# An antibody Fv against the Xylella fastidiosa protein Xfasm12_1748

A tryptophan on a β-strand lies at the centre of this site on Xfasm12_1748, a UPF0102 protein from Xylella fastidiosa. Arginines and a glutamate form a charged region beside it, while aromatic and aliphatic residues make up a more hydrophobic patch.

Target sequence: MLNRRDCGAAVEVAARRHLERAGLRWLASNVCFRGGELDLVMYDVMSVVFVEVRYRQQESHGSAAQSVDRRKRRKLVMAAQLFLQRHPFLAQVPCRFDVVEGAGRPLQLHWIRDAFRLDDC

Starting antibody Fv: VH: QVQLQQSGPRLVRPSQTLSLTCAISGDSVSRDHIQWSWIRQSPSRGLEWLGRTYYSAKWRNDYAVSVKSRITVNPDTSRNQFTLQLNSVTPEDTALYYCARGLERNTELSPPFAYWGQGTLVTVSS VL: QSALTQPASVSGSPGQSITISCTGTSSDSKRSGNVSWYQQHPDKAPKVLLYEVSKRPSGVSSRFSGSKSGNTASLTISGLQAEDQADYHCSSPASIDTIVFGGGTKLTVL

A model of the two together, with the target as the first chain:
Amino acid sequence: MLNRRDCGAAVEVAARRHLERAGLRWLASNVCFRGGELDLVMYDVMSVVFVEVRYRQQESHGSAAQSVDRRKRRKLVMAAQLFLQRHPFLAQVPCRFDVVEGAGRPLQLHWIRDAFRLDDC
Amino acid sequence: QVQLQQSGPRLVRPSQTLSLTCAISGDSVSRDHIQWSWIRQSPSRGLEWLGRTYYSAKWRNDYAVSVKSRITVNPDTSRNQFTLQLNSVTPEDTALYYCARGLERNTELSPPFAYWGQGTLVTVSS
Amino acid sequence: QSALTQPASVSGSPGQSITISCTGTSSDSKRSGNVSWYQQHPDKAPKVLLYEVSKRPSGVSSRFSGSKSGNTASLTISGLQAEDQADYHCSSPASIDTIVFGGGTKLTVL
Repeated sequence: MLNRRDCGAAVEVAARRHLERAGLRWLASNVCFRGGELDLVMYDVMSVVFVEVRYRQQESHGSAAQSVDRRKRRKLVMAAQLFLQRHPFLAQVPCRFDVVEGAGRPLQLHWIRDAFRLDDC
Repeated sequence: QVQLQQSGPRLVRPSQTLSLTCAISGDSVSRDHIQWSWIRQSPSRGLEWLGRTYYSAKWRNDYAVSVKSRITVNPDTSRNQFTLQLNSVTPEDTALYYCARGLERNTELSPPFAYWGQGTLVTVSS
Repeated sequence: QSALTQPASVSGSPGQSITISCTGTSSDSKRSGNVSWYQQHPDKAPKVLLYEVSKRPSGVSSRFSGSKSGNTASLTISGLQAEDQADYHCSSPASIDTIVFGGGTKLTVL
């Protein structure tokens, strides 16, 4: 029987695999900085993609891109900037933020491409 | 405990193929996202990363530009090993050859090489 | 052609601190951002000392520390000891797909 941490880890693995099947390359997971964390960092030939992974318990109606609140977006942008400082060859590549929402049993994933940009904060 | 044991010939003639094997114990060559590399060392060039193999959704290979046209690194899951094949060798390929495993991390970017084989000095000479 | 530049040699006396630099080329000024450091004693394989600039694996003495400023990463050895006499190598990604090493630095403990 899985606890809440195991369910969250399973959703992140499923999201990573989903993005890999779509052709993205995995760069990093669960990168922690002071004041923020990045769930997934992916790469395609054109962009570094920072991915926020969420698990939604069926009742989250109106989870548009705007539902990632402004405070969370600021934390994600700060963490992304710190990540790019540590990997400077990536800083010259365009980046974007995507969201992957998981819901239901069996798990269904919804990938929201380009949910926000660095300057949307 | 992860251990890497190398084998292969120590003398290779110019124009021939250098072939080395790295046997793995305490881990699996097919373990997801674990990178298996070949690295060589010579007095004139120091340490030189040659290439790697690893499984991430599929088997992947990456090779150093300097040897890309001549190198193949292959996993062998049935024997739990991986191999180096370097074609058309010249005396400039004389070096101490190491296999190495990257540290398991939350990233594939430039993994530190935490486990090394014992080294095999390969001489390319007539 | 993207090499990491290290001094060929450095020296210090027991108890001193020394620093070894690892600098990317001008075309690769940002490469040192994900740097690893290795210690190599004669006739032995390299041993990882630091990764991700400043992280120490378990079992590595806190006398070894790492930092980065601009395109230069640095390994600092404090409280220098005789057994620190060895070769030291840096490495970093050359691209997402490839890895390069610096030329190596021979440390002599006087």

Residues are numbered sequentially along each chain, without an antibody numbering scheme. All structures and outcomes here are model-based predictions, untested by experiment.

In the starting design, heavy-chain residues 106 to 109 of CDR-H3 run along the target strand from Trp26 to Asn30. CDR-H1 and CDR-H2 face the target helix bearing Arg16, Arg17 and Glu20. The light chain covers the target's Tyr43, Pro88, Phe89 and Leu90 and reaches its Arg25. Each design is compared with its parent, the best design up to that point.

## Heavy-chain H33Q with light-chain K30W, G33W and N34Q

Heavy-chain H33Q with light-chain K30W, G33W and N34Q appears detrimental to predicted binding. In the parent, heavy-chain His33 hydrogen-bonds to the target's Arg16 and Arg17 and lies against Trp26. Light-chain Lys30 rests on target Pro88, while light-chain Gly33 and Asn34 skim the surface near target Arg86.

The variant cannot be placed reliably, so its contacts are unknown. Glutamine lacks the histidine ring, and two tryptophans may crowd CDR-L1, but the effects cannot be separated. The parent is retained.

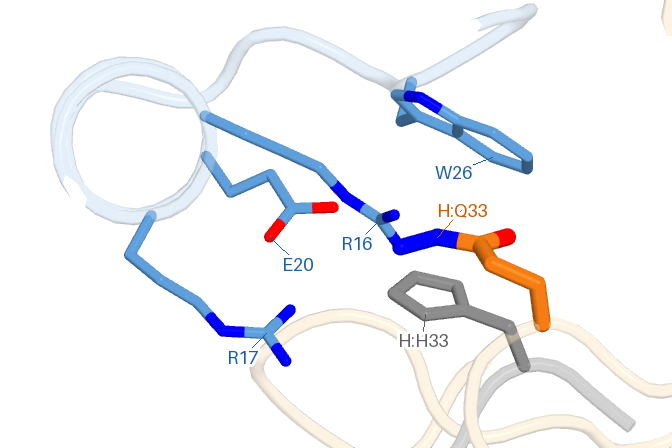
Heavy-chain H33Q, with the old side chain in gray, the new one in orange and target Arg16, Arg17, Glu20 and Trp26 in blue. Throughout, dashed lines are the polar contacts of just the one model drawn; the text follows the consensus of the predictions, so the two can differ.

## Heavy-chain S56A

Introduced into this binder, heavy-chain S56A is a neutral change for predicted binding. The CDR-H2 serine hydrogen-bonds to the target's Glu20, which alanine, having no hydroxyl, only grazes. Heavy-chain His33 gains a hydrogen bond to the same glutamate and may compensate. The serine thus seems dispensable, though it stays in the parent.

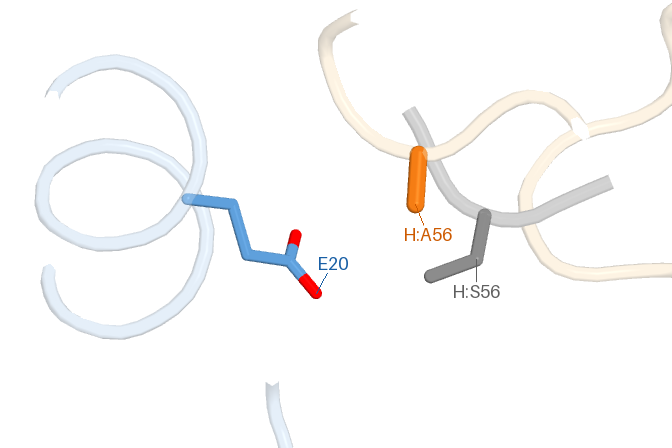
Heavy-chain S56A beside target Glu20.

## Heavy-chain S56R

Heavy-chain S56R pushes predicted binding downward. Arginine might be expected to replace the serine's hydrogen bond to target Glu20 with a salt bridge, yet no dependable complex emerges. Since alanine is tolerated, the lost hydroxyl is an unlikely cause. Bulk, or added positive charge near the target's Arg25, is more plausible. The mutation is dropped.

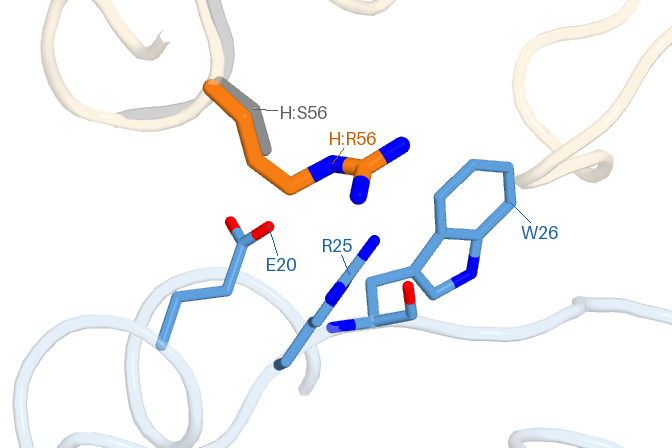
Heavy-chain S56R laid onto the parent's pose, with target Glu20, Arg25 and Trp26.

## Light-chain K30I

Light-chain K30I appears detrimental to modelled binding. The parent's CDR-L1 lysine leans on the target's Pro88, a seemingly reasonable partner for isoleucine, but the variant has no well-defined binding mode. A side chain branched close to the backbone may fit this loop poorly, and hydrophobicity alone seems insufficient. The parent stands.

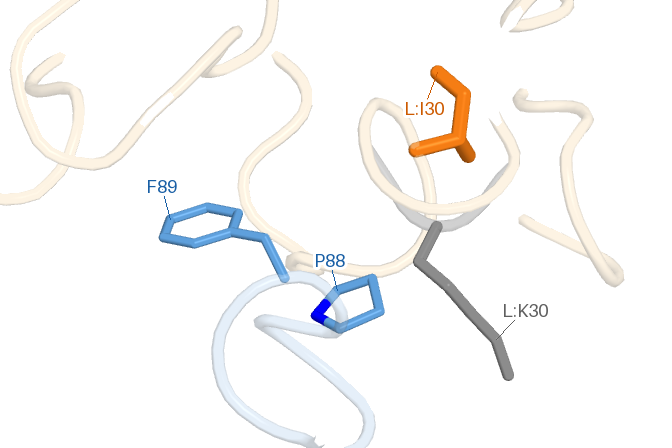
Light-chain K30I superimposed on the parent's pose, next to target Pro88 and Phe89.

## Heavy-chain H33M and R105Y with light-chain G33W and I96D

Introduced together, heavy-chain H33M and R105Y and light-chain G33W and I96D are a predicted setback for binding. Methionine cannot reproduce the hydrogen bonds of heavy-chain His33, and aspartate puts a charge where light-chain Ile96 meets the target's Tyr43 and Leu90. Heavy-chain Arg105 and light-chain Gly33 make only marginal contact in the parent. With the new geometry uncertain, no single mutation can be blamed, and none is kept.

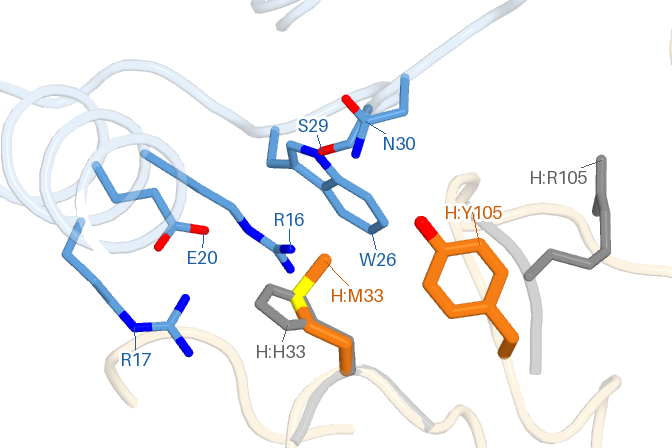
Heavy-chain H33M and R105Y on the parent's pose, with target Arg16, Arg17, Glu20, Trp26, Ser29 and Asn30.

## Light-chain I96R

On its own, light-chain I96R moves computed binding downward. The CDR-L3 isoleucine nestles against the target's Tyr43 and Leu90, whereas the arginine variant finds no convincing position. This patch probably prefers a nonpolar partner, because burying a charge costs it its hydration. That reading also fits the preceding design with aspartate here. Isoleucine remains.

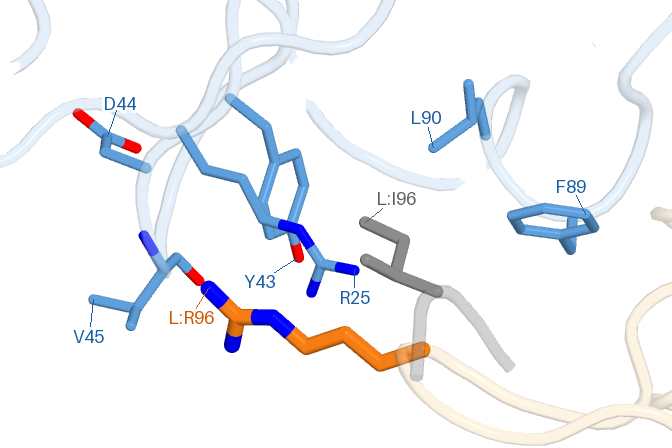
Light-chain I96R on the parent's pose, among target Arg25, Tyr43, Asp44, Val45, Phe89 and Leu90.

## Heavy-chain H33W and A57F with light-chain K30L and D97V

Heavy-chain H33W and A57F with light-chain K30L and D97V appear harmful to predicted binding. Large aromatics replace heavy-chain His33 and Ala57, both already in contact with the target helix. Leucine replaces the lysine on target Pro88, and valine cannot form the salt bridge from light-chain Asp97 to target Arg25. Crowding and lost charge pairing are possible causes, but the modelled complex is too uncertain to decide. The parent is unchanged.

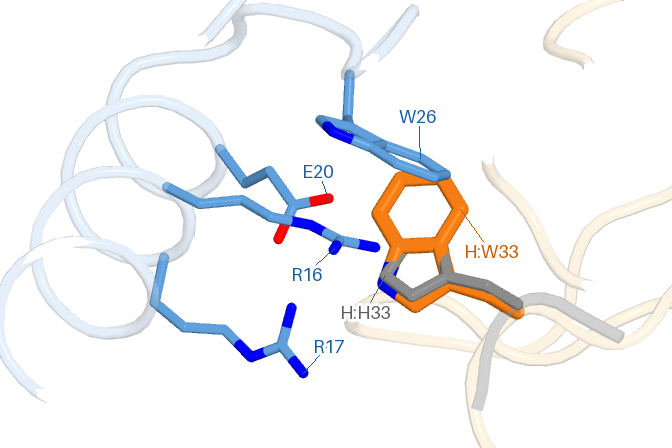
Heavy-chain H33W overlaid on the parent's pose, with target Arg16, Arg17, Glu20 and Trp26.

## Heavy-chain Y54F, N106G and L109F with light-chain N34G

In this binder, heavy-chain Y54F, N106G and L109F with light-chain N34G are a setback for computed binding. In the parent, heavy-chain Asn106 hydrogen-bonds to the backbone of target Ser29 and Asn30, and heavy-chain Leu109 sits among target Leu27, His87 and Phe89. The other two positions are peripheral.

No trustworthy arrangement is found for the variant. The glycines may loosen their loops, or phenylalanine may overfill the leucine's space. The set is discarded.

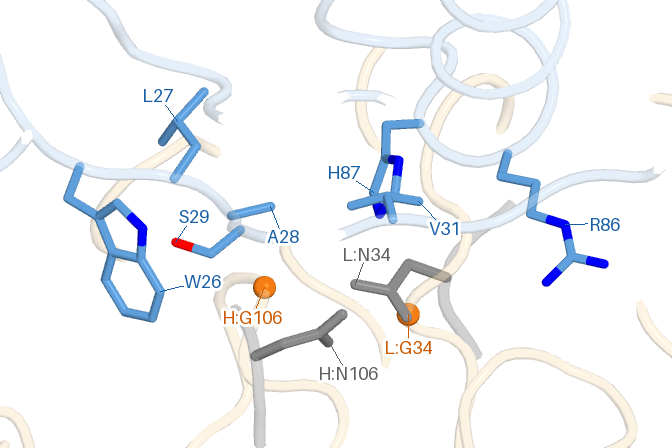
Heavy-chain N106G and light-chain N34G on the parent's pose, with target Trp26 to Ser29, Val31, Arg86 and His87.

## Heavy-chain S56D and N106I

Together, heavy-chain S56D and N106I push expected binding downward. Aspartate brings a negative charge where serine hydrogen-bonds to the target's Glu20, and isoleucine removes a polar amide beside target Ser29 and Asn30. Either repulsion or disturbed strand pairing could account for the result, although the variant's placement is too doubtful to show it. Neither mutation is carried forward.

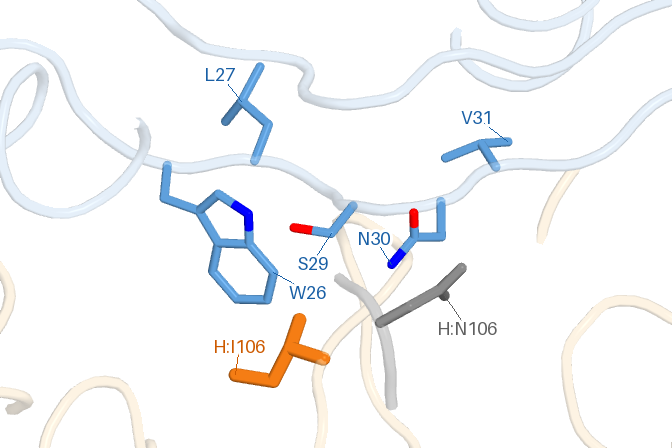
Heavy-chain N106I with target Trp26, Leu27, Ser29, Asn30 and Val31.

## Light-chain K30P

Light-chain K30P appears highly beneficial to predicted binding. Proline rests on the target's Pro88, just as lysine does. Elsewhere, heavy-chain Arg60 comes to lie against target Arg25, and heavy-chain Ser56 loses its hydrogen bond to target Glu20.

These modest shifts do not explain so large a gain. Proline restricts the backbone and may hold CDR-L1 in a shape suited to the target, which isoleucine would not do. This design becomes the parent.

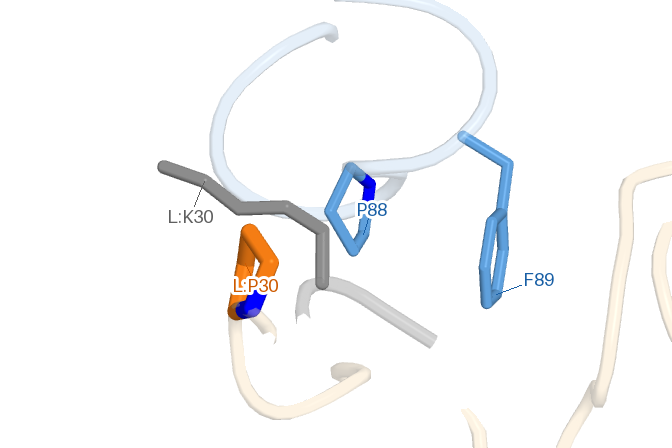
Light-chain K30P beside target Pro88 and Phe89.

## Heavy-chain D32S, N106D and L109I with light-chain S95D

Introduced into the new parent, heavy-chain D32S, N106D and L109I with light-chain S95D are a large setback for predicted binding. Serine gives up the salt bridge from heavy-chain Asp32 to target Arg17. The new aspartates put charge at positions facing the target's Ser29 backbone and Phe89, and isoleucine reshapes the side chain that meets target Leu27 and His87. Any of these may contribute, as the variant has no reliable bound structure. The parent is kept.

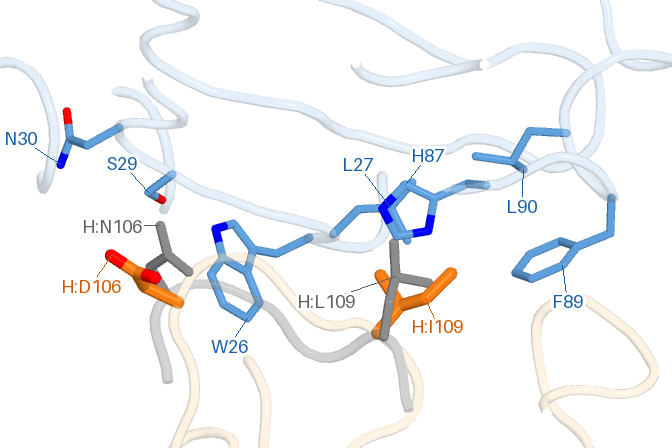
Heavy-chain N106D and L109I with target Trp26, Leu27, Ser29, Asn30, His87, Phe89 and Leu90.

## Heavy-chain Y54W and T107M with light-chain G33A and D97L

Heavy-chain Y54W and T107M with light-chain G33A and D97L drive modelled binding sharply downward. Heavy-chain Thr107 hydrogen-bonds to the backbone of target Leu27 and touches Ala28, whereas methionine is longer and has no hydroxyl. Light-chain D97L removes a salt bridge to target Arg25, and the other mutations enlarge residues at the rim. The polar losses are plausible causes, but neither is isolated and the new contacts cannot be determined. All four mutations are set aside.

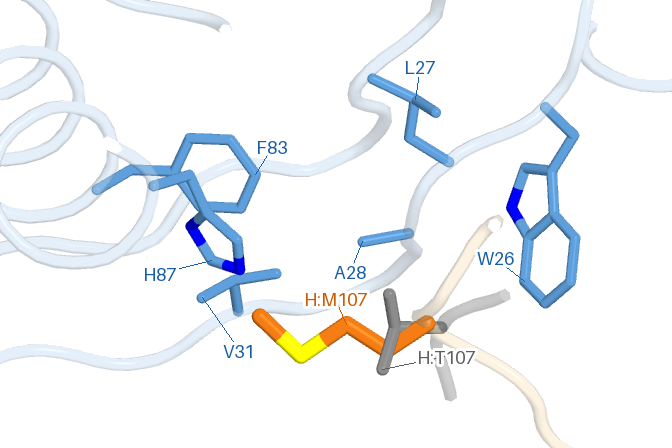
Heavy-chain T107M with target Trp26, Leu27, Ala28, Val31, Phe83 and His87.

## Heavy-chain S56A, A57V, R60Y and E108A

Heavy-chain S56A, A57V, R60Y and E108A jointly appear beneficial to predicted binding. Heavy-chain Val57 keeps the contact with target Glu20 and extends it to Arg21, while position 56 still only brushes the glutamate. Heavy-chain Tyr60 lies against target Arg25 as the arginine did, but without a like charge. Heavy-chain Ala108 gives up the parent's salt bridge to target Arg25, yet preserves the contact with Trp26 and the backbone hydrogen bond to Leu27.

Salt bridges also form from heavy-chain Asp62 to target Arg25 and from heavy-chain Asp32 to target Arg16. Light-chain Ile96 gains contact with target Phe89, and heavy-chain Leu109 loses it with target Leu27. Better packing and rearranged charge pairing may both help, though no one mutation can be credited. All four pass into the parent.

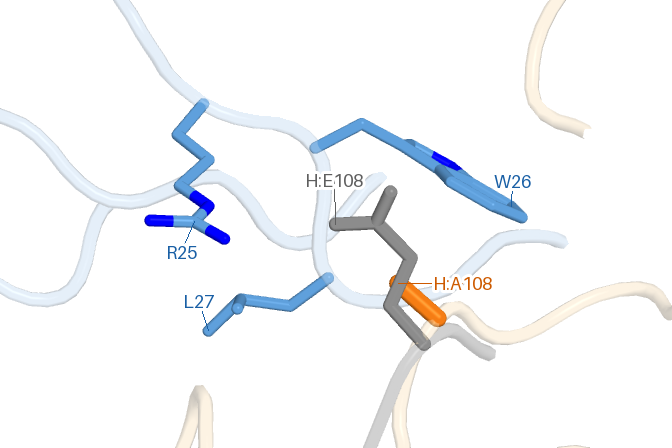
Heavy-chain E108A with target Arg25, Trp26 and Leu27.

## Heavy-chain Y54F with light-chain A94I

Introduced into this binder, heavy-chain Y54F and light-chain A94I are an improvement for computed binding. Heavy-chain Tyr54 hydrogen-bonds to target Arg25 in the parent, whereas phenylalanine makes only glancing contact. Light-chain residue 94 stays at the fringe of target Phe89, and light-chain Ile96 loses its contact with that ring.

The contacts do not account for the gain, which may involve loop shape or packing within the antibody. Heavy-chain Y54F also occurs in an earlier, unfavorable combination, so its own effect remains open. Both mutations are kept.

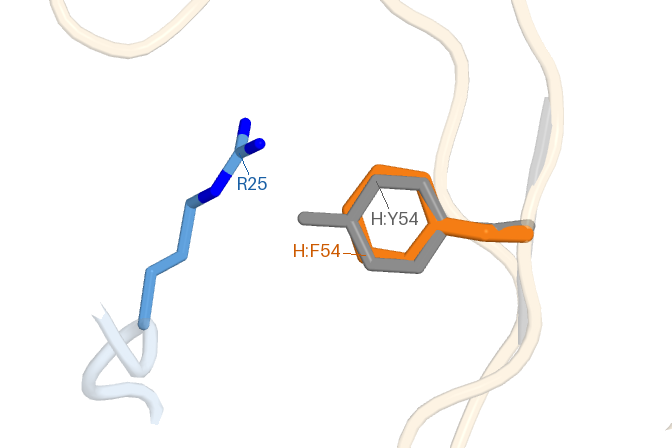
Heavy-chain Y54F beside target Arg25.

## The design with heavy-chain Y54F, S56A, A57V, R60Y and E108A and light-chain K30P and A94I

This last design is the best of the series. Its predicted binding is far better than that of the start, and its interface is modelled with confidence.

Final sequence: VH: QVQLQQSGPRLVRPSQTLSLTCAISGDSVSRDHIQWSWIRQSPSRGLEWLGRTFYAVKWYNDYAVSVKSRITVNPDTSRNQFTLQLNSVTPEDTALYYCARGLERNTALSPPFAYWGQGTLVTVSS VL: QSALTQPASVSGSPGQSITISCTGTSSDSPRSGNVSWYQQHPDKAPKVLLYEVSKRPSGVSSRFSGSKSGNTASLTISGLQAEDQADYHCSSPISIDTIVFGGGTKLTVL

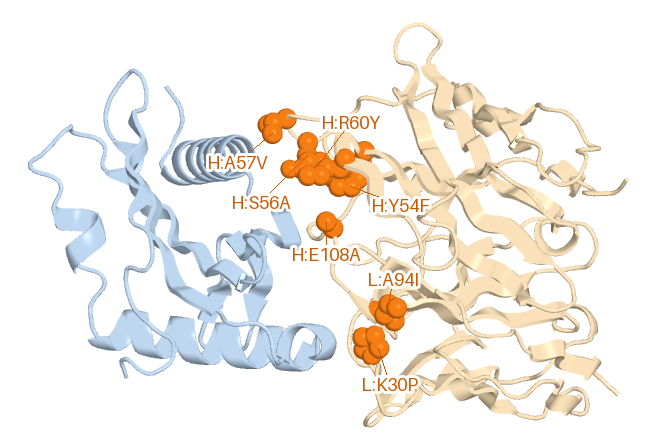
The whole final complex, with the target in pale blue, the binder in pale orange and side chains that differ from the start as orange spheres.

## What this target wants from a binder

The predictions favor a CDR-H3 that pairs with the target backbone at Leu27 and Ser29. Heavy-chain Asn106 and Thr107 supply compact polar side chains, alanine suffices at 108 against target Trp26, and heavy-chain Leu109 meets target His87 and Phe89.

In the charged region, they favor carboxylates facing arginines: heavy-chain Asp32 for target Arg16 and Arg17, and heavy-chain Asp62 for target Arg25. Heavy-chain His33 offers a hydrogen bond to target Glu20 and a ring to Trp26, while heavy-chain Val57 and Tyr60 add uncharged packing. At the hydrophobic patch, the preferred partners are nonpolar: light-chain Pro30 and Pro93 on target Phe89, and light-chain Ile96 on target Leu27 and Tyr43. Light-chain Pro30 gives the clearest individual gain in predicted binding.

Single mutations argue against arginine at heavy-chain 56 or light-chain 96 and against isoleucine at light-chain 30. With less certainty, because the evidence comes from combinations, the predictions also discourage enlarging light-chain Gly33, making light-chain Asp97 hydrophobic, and replacing heavy-chain Asp32, His33, Asn106, Thr107 or Leu109.